Side-chain replacements in an antibody Fv designed against a Photorhabdus protein

The target was a protein, or possibly one domain of a protein, encoded in genome segment 2/17 of Photorhabdus luminescens subsp. laumondii TTO1. Its site was mostly helical, with some loop residues, and mixed charged side chains with aliphatic and aromatic ones.

Target sequence: MKHESIQLAREEVNAIIKLILYIKFECEDPGTLIYSSSPLINSALEKMLNMYGYKDDWDKVFSKFLEADKNFVIKRVEYLEKHENSPLDEGIKQQILSNHAYPYKW

Starting Fv: VH: QVQLVQSGAEVKKPGASVKVSCKAFGYIFTRFFIHWVRQAPGQGLEWVGWIFPNSGATNYAQKFQGRVTMTRDTSISTAYMELSRLRSDDTAVYYCARQRLSASYLDIWGQGTMVTVSS VL: DIQMTQSPSSVSASVGDRVTIACRASESIYDNLNWYQQRPGKAPQLLIYAASRLHSGVPSRFSGSGSGTDFTLTINSLQPEDFATYYCQQMDFFSATFGGGTKLEIK

The predicted pose of the binder on its target:
């Protein structure tokens, strides 16, 4: 993968983190699942969570999987299975769940 | 009917400790940060710190490091702030207020707890 | 740390007046600026978030504007219940800074 760098202000990084957390854990639009479960978005999120000295604070916040967020993630993936009439292979389903749950540990 | 209800007024002597409670009603307690903000008589608002009830993670303003401890009991949806080695200039109303993880504002405030430190 | 400066520290006005309160940040905070109202003896209440967005239930006579470092709260057609102290606040994920407050008094 070719890498380039940009400079982002702390407030810009915080805005992007808020957007990603909203999509993962609050947005009910099923069309956002491809983003909430995206390994590439997770890779960018990981880098941003490590910026501006907040890594330890974020690690503490996400150290325990919030039950409401866990239930939301599960319901989103199960809704997709029902409406596409396409049961997922269990291994693939666990990968999607894990990606969606990030930064929580699945 | 979302609300935060705080414990009653306290009178303490210098050198003592005080523990104020903040009980949440009408929402998922573990999903919101609880901030503590104080206001000395006739003065402005001063941020003390926050706790994230789900994990118990805390962050304190530098001024209060070493004197403040924030805890919670998720089984009764209650946050606590304990301030030790009290001084007369700790006399203030102490408010709790909530912040949703994906937001940057304090939308619901408790009614405040007056803490008076006098010799 | 970011410093928040409010002006004026107090203002006297009459019912029906238009009042403007200023808030300045020591560095750009983009639109990460909130306004709170505190009536005497009461807890603060959120009025405006993200510089200009009215919180649910806040009357339309309140408005906020600005971005970067300079922000304004405007109250059009002042009502008796608007006599209170107003605070601006910068907030990121993990810390908050309040302005010194502006006390709005009846003339």
């Amino acid at each position: 993968m070719k890498h380039e760098s940009i400079q982002l202000a702390r407030e810009e990084v915080n805005a992007i983190i808020k957007l990603i957390l909203y999509i993962k854990f609050e947005c009910e639009d099923p069309g956002t699942l491809i983003y909430s479960s995206s390994p590439l978005i997770n890779s960018a999120l990981e880098k941003m969570l490590n910026m501006y000295g907040y890594k330890d604070d974020w690690d503490k916040v996400f150290s325990k999987f919030l039950e409401a967020d866990k239930n939301f993630v599960i319901k989103r993936v199960e809704y997709l299975e029902k409406h596409e009439n396409s049961p997922l292979d269990e291994g693939i389903k666990q990968q999607i769940l894990s990606n969606h749950a990030y930064p929580y540990k699945w | 009917q979302v609300q935060l209800v705080q414990s009653g007024a306290e009178v303490k002597k210098p050198g003592a400790s005080v523990k104020v409670s903040c009980k949440a009603f009408g929402y998922i307690f573990t999903r919101f940060f609880i901030h503590w903000v104080r206001q000395a008589p006739g003065q402005g608002l001063e941020w003390v710190g926050w706790i994230f009830p789900n994990s118990g993670a805390t962050n304190y303003a530098q001024k209060f490091q070493g004197r403040v401890t924030m805890t919670r009991d998720t089984s009764i949806s209650t946050a606590y702030m304990e301030l030790s080695r009290l001084r007369s200039d700790d006399t203030a109303v102490y408010y709790c207020a909530r912040q949703r993880l994906s937001a940057s504002y304090l939308d619901i405030w408790g009614q405040g707890t007056m803490v008076t430190v006098s010799s | 740390d970011i410093q928040m400066t409010q002006s004026p520290s107090s203002v006297s006005a009459s019912v029906g007046d238009r009042v403007t309160i200023a808030c300045r940040a020591s560095e750009s905070i983009y639109d990460n600026l909130n306004w709170y109202q505190q009536r005497p003896g009461k807890a603060p209440q959120l009025l405006i978030y993200a510089a200009s967005r009215l919180h649910s239930g806040v009357p339309s006579r309140f408005s906020g504007s600005g971005s970067g470092t300079d922000f304004t709260l405007t109250i059009n057609s002042l009502q008796p219940e608007d006599f209170a102290t107003y605070y601006c606040q910068q907030m990121d994920f993990f810390s908050a800074t309040f302005g010194g407050g502006t006390k709005l008094e009846i003339k």

All structures and effects on binding described here were computed by a predictive model, not measured in a laboratory. Binder residues are marked HC (heavy chain) or LC (light chain); unmarked residues belong to the target. Numbering runs sequentially along each chain rather than following an antibody scheme.

1. HC F52Y was predicted to boost binding greatly over the starting design. The ring still lay against V61, while the added hydroxyl hydrogen-bonded to Y104, a likely source of the gain. Nearby, HC S55 gained a bond to the V61 backbone, and HC N54 exchanged its bond to the K64 backbone for one to D69. This became the running best.

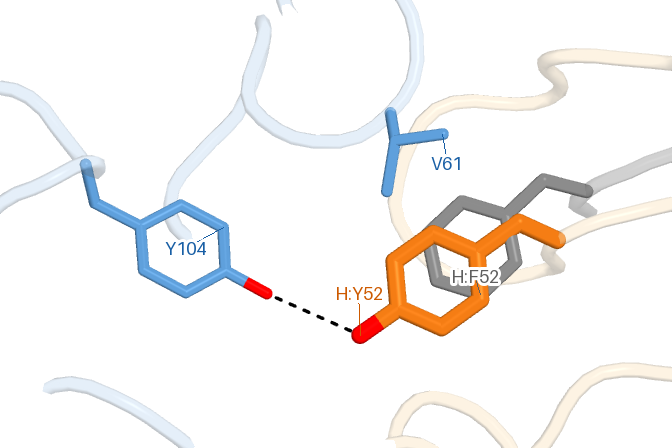
HC F52Y beside V61 and Y104, with the old side chain in gray, the new in orange and target residues in blue. In every panel, a dashed line is a polar contact in that particular model; a bond that most other predictions lack is treated as absent in the text.

2. HC W50V + HC R100N + LC D92L sharply diminished predicted binding and was discarded. HC N100 held E26 by a hydrogen bond instead of a salt bridge. LC L92 rested against R10, E11 and N14 but lacked the aspartate's polar links to N14 and K18, and HC V50 lost a marginal contact with V61. Losing the charge pairs plausibly contributed.

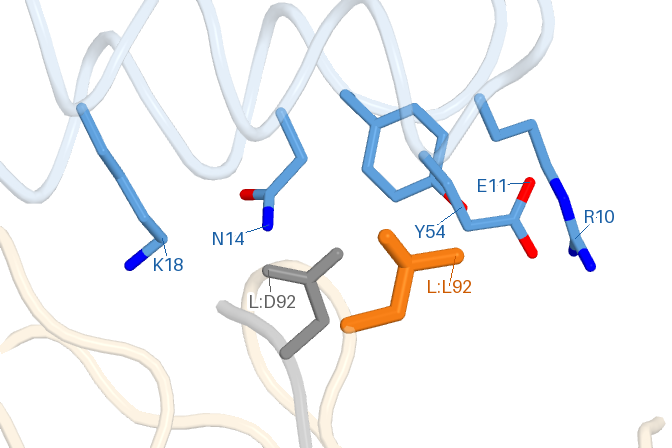
LC D92L with target R10, E11, N14, K18 and Y54.

3. HC A103W + LC Y30K + LC F93L was predicted to diminish binding severely and was dropped. The complex could not be modelled reliably, leaving the new contacts unknown. Previously, LC F93 had nestled among N14, I17, K18 and W58, LC Y30 had met A9 and E11, and HC A103 had grazed K18.

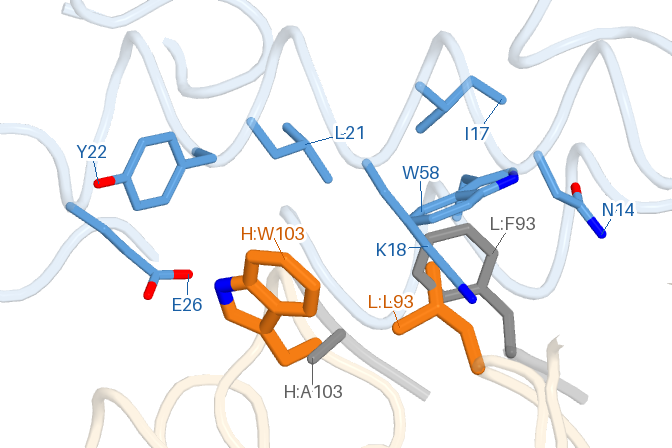
LC F93L and HC A103W with target N14, I17, K18, L21, Y22, E26 and W58.

4. HC N54G + HC Q99R + LC N32E boosted predicted binding and became the running best. Where the asparagine had only brushed E11 and K18, LC E32 formed a salt bridge with R10 and a hydrogen bond to N14, despite lying near the like-charged E11. HC G54 gave up a bond to D69, HC R99 made no stable contact, and LC D92 let go of N14 and K18. The glutamate offered a plausible explanation, but was not tested alone.

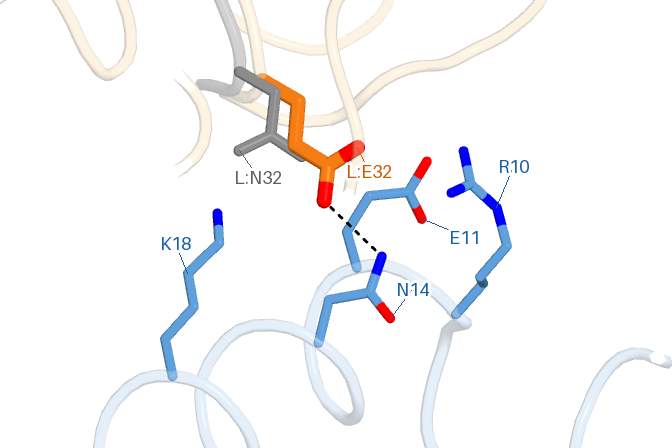
LC N32E with target R10, E11, N14 and K18.

5. HC L101V was predicted to diminish binding and was not kept. Leucine had pressed against the hydrophobic L21, F25 and F62, whereas valine merely skimmed L21 and E26. The shorter side chain apparently could not span this patch.

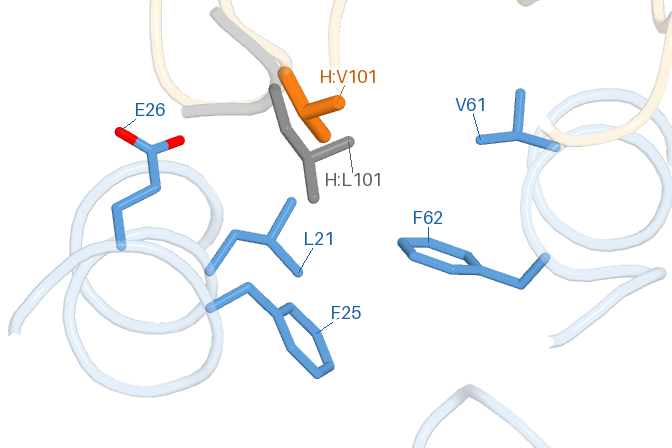
HC L101V with target L21, F25, E26, V61 and F62.

6. LC Y30H left predicted binding about the same, so the running best stood. Histidine kept the tyrosine's contact with E11 but not with A9, suggesting that the latter mattered little.

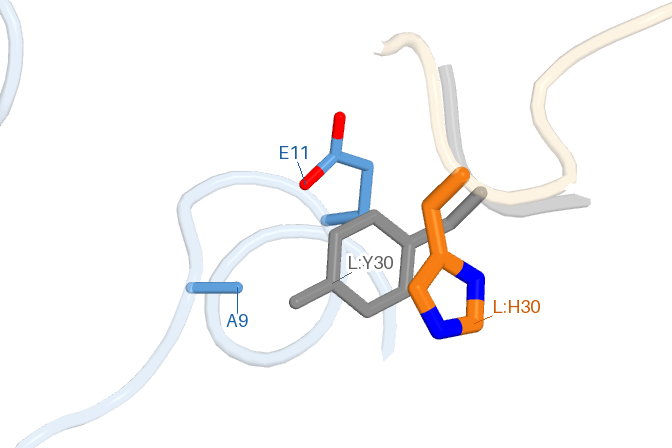
LC Y30H with target A9 and E11.

7. With HC P53A + HC A103V + LC D92N, predicted binding diminished, and the set was rejected. In the running best, LC D92 formed a salt bridge with R10 and a hydrogen bond to Y54; the neutral asparagine made neither, which may explain the decline. HC position 53 still had no stable contact, and HC position 103 still only grazed K18.

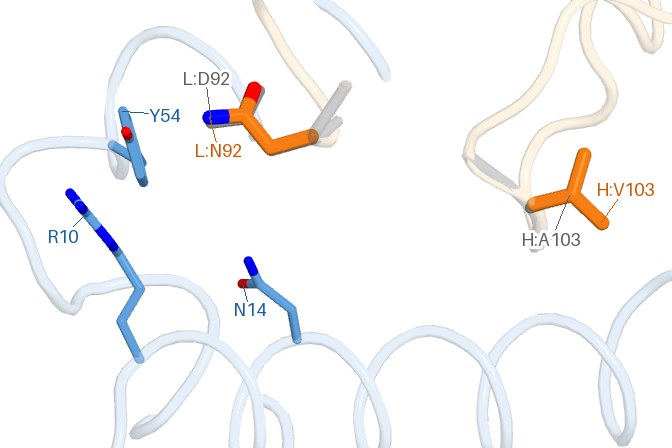
LC D92N and HC A103V with target R10, N14 and Y54.

8. HC F32H + HC S104T + LC S52T was predicted to boost binding and was carried forward. HC H32 settled against E26, where phenylalanine had made no lasting contact. HC T104 kept the serine's hydrogen bond to K18 and added packing there, presumably through its methyl group. LC T52 stayed out of the interface. The individual contributions were not separated.

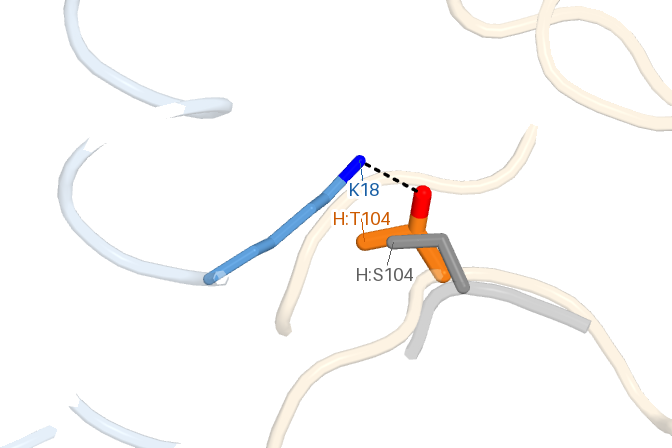
HC S104T with target K18.

9. HC L101I made little difference to predicted binding and was not adopted. Isoleucine retained F25 and F62 while trading L21 for E26. Unlike valine, it seemed large enough to reach the aromatic residues.

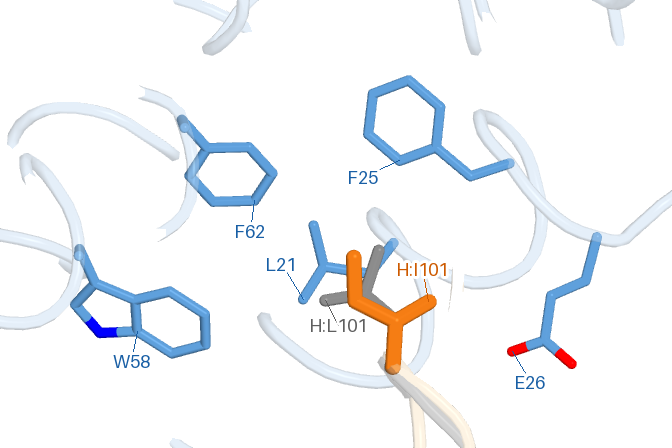
HC L101I with target L21, F25, E26, W58 and F62.

10. HC R31K diminished modelled binding, so arginine stayed. Lysine preserved the salt bridge with D69 and the bond to the F25 backbone, but leaned on A68 instead of F25 and F72. The bond from HC Y52 to Y104 also disappeared. Charge alone seemed insufficient, perhaps because arginine's flat guanidinium group better suits aromatic neighbours.

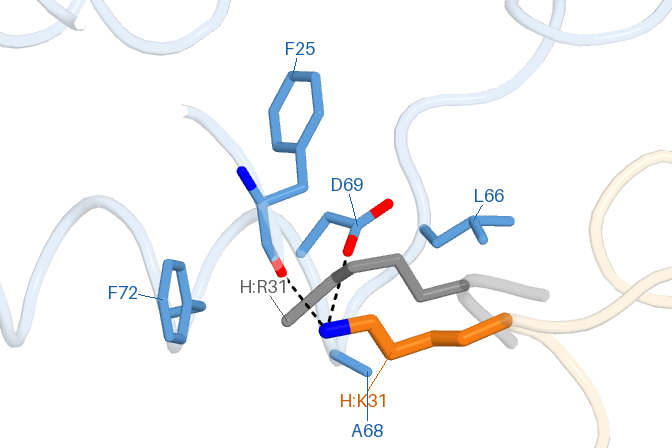
HC R31K with target F25, L66, A68, D69 and F72.

11. HC G54V + HC R100L + HC L101Y was predicted to diminish binding greatly and was set aside. No dependable arrangement of the complex emerged to explain this. The replacements removed the arginine paired with E26, enlarged the residue facing L21, F25 and F62, and added a side chain near K64 and L66.

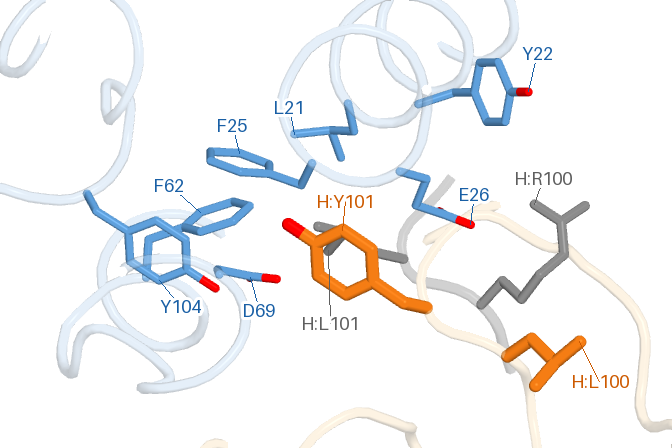
HC L101Y and HC R100L with target L21, Y22, F25, E26, F62, D69 and Y104.

12. For HC P53H + HC A57E + LC D31H, predicted binding diminished steeply, and the running best was retained. LC H31 hydrogen-bonded to E11, which the aspartate had scarcely reached, while HC H53 and HC E57 kept their predecessors' contacts with L66 and K60, respectively. Elsewhere, HC H32 parted from E26 and HC L101 from L21. These changes did not readily explain so large a decline.

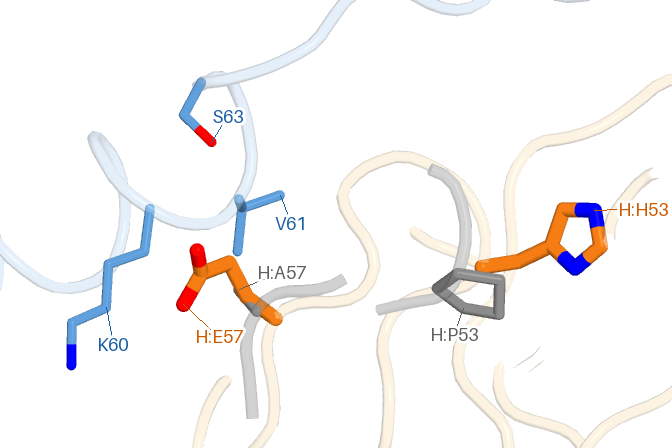
HC A57E and HC P53H with target K60, V61 and S63.

13. HC Y52V + HC S55F + LC D31N strongly diminished computed binding and was discarded. HC V52 lost the bond to Y104 and most of the contact with V61. HC F55 lay against K60, S63 and K64 but could not reproduce the serine's bonds to the K60 and V61 backbone. LC N31 lost a faint contact with E11. The added packing apparently did not compensate for these losses.

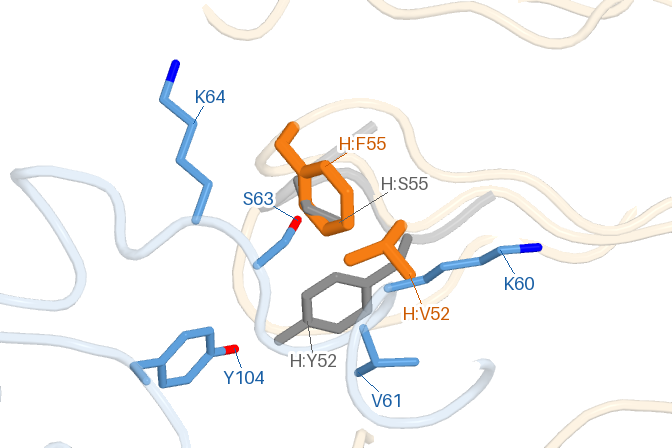
HC S55F and HC Y52V with target K60, V61, S63, K64 and Y104.

14. HC S55K + LC E32R + LC F94M was predicted to diminish binding sharply and was not kept. HC K55 exchanged the backbone bonds for packing against S63 and K64. LC R32 paired with E11, but lost the bond to N14 and placed positive charge beside R10, the glutamate's former partner. LC M94 still met Y54, D57 and W58, so the lost polar contacts seemed the likelier cause.

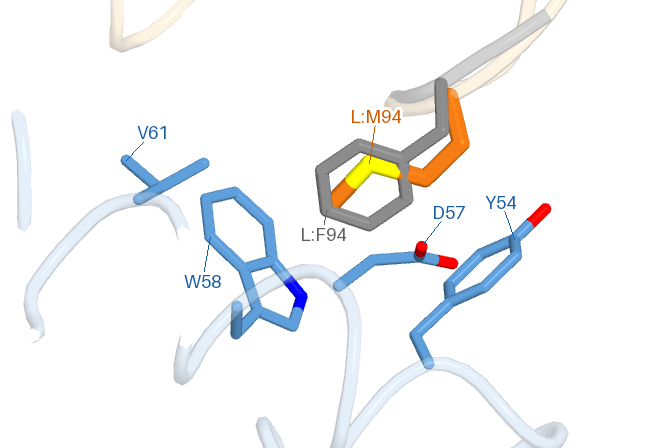
LC F94M with target Y54, D57, W58 and V61.

15. HC S55R + HC L101I + LC Y30R greatly diminished predicted binding and was dropped. HC R55 lost the backbone bonds, and HC I101 contacted E26 and F62 but not L21 or F25. LC R30 remained against R10 and E11, while LC E32 lost its salt bridge with R10. Because HC L101I alone had been neutral, the arginines were probably responsible.

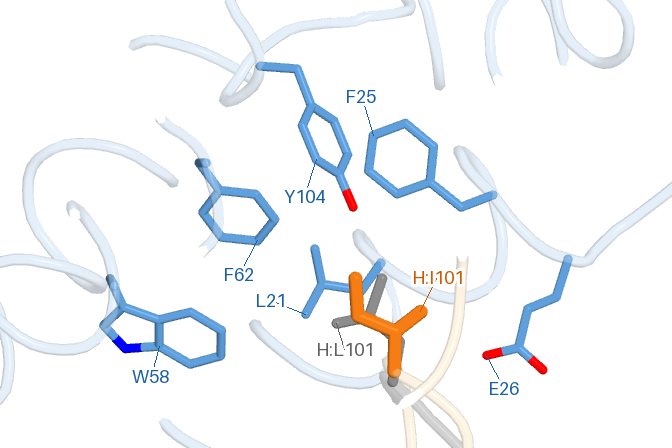
HC L101I with target L21, F25, E26, W58, F62 and Y104.

16. HC T104R was predicted to diminish binding severely and was rejected. Arginine lay against N14 and K18, replacing the hydrogen bond to K18 with a close approach of like charges. Both LC E32 and LC D92 lost their salt bridges with R10, suggesting that its bulk and charge disturbed the neighbouring polar network.

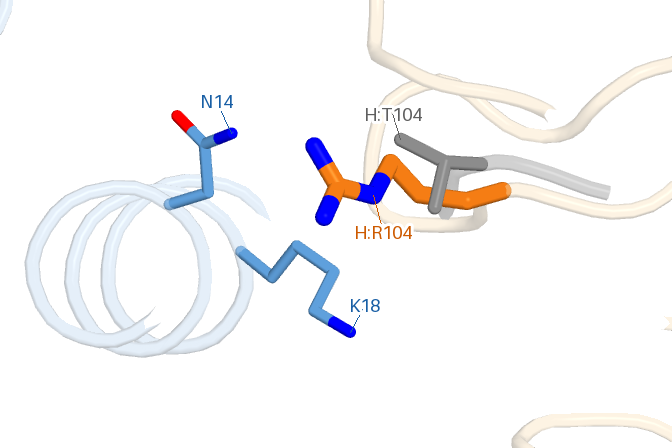
HC T104R with target N14 and K18.

The overall best design came from step 8 and carried HC F32H + HC F52Y + HC N54G + HC Q99R + HC S104T + LC N32E + LC S52T. It was predicted to bind far better than the start, with a confidently modelled interface.

Final Fv: VH: QVQLVQSGAEVKKPGASVKVSCKAFGYIFTRHFIHWVRQAPGQGLEWVGWIYPGSGATNYAQKFQGRVTMTRDTSISTAYMELSRLRSDDTAVYYCARRRLSATYLDIWGQGTMVTVSS VL: DIQMTQSPSSVSASVGDRVTIACRASESIYDELNWYQQRPGKAPQLLIYAATRLHSGVPSRFSGSGSGTDFTLTINSLQPEDFATYYCQQMDFFSATFGGGTKLEIK

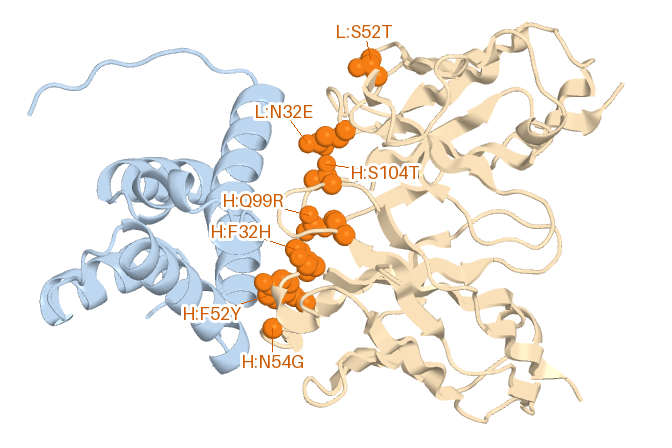
The whole final complex, with the target in pale blue, the binder in pale orange and side chains differing from the start as orange spheres.

Against this target, the predictions favored hydrophobic contacts surrounded by matched charges. The nonpolar contacts came from leucine or isoleucine at HC 101, against F25 and F62, and from LC F93 and LC F94 around W58. Acidic side chains at LC 32 and LC 92 suited R10, while arginines at HC 31 and HC 100 suited D69 and E26, respectively. Hydroxyl groups were also favored: tyrosine at HC 52 for Y104, serine at HC 55 for the K60 and V61 backbone, and a small residue such as threonine at HC 104 for K18. LC 30 tolerated histidine.

Single replacements argued against valine at HC 101, lysine at HC 31 and arginine at HC 104. With less certainty, since the replacements came in combination, the predictions also disfavored bulky residues at HC 55, removal of the charges at HC 100 or LC 92, and positive charge beside R10.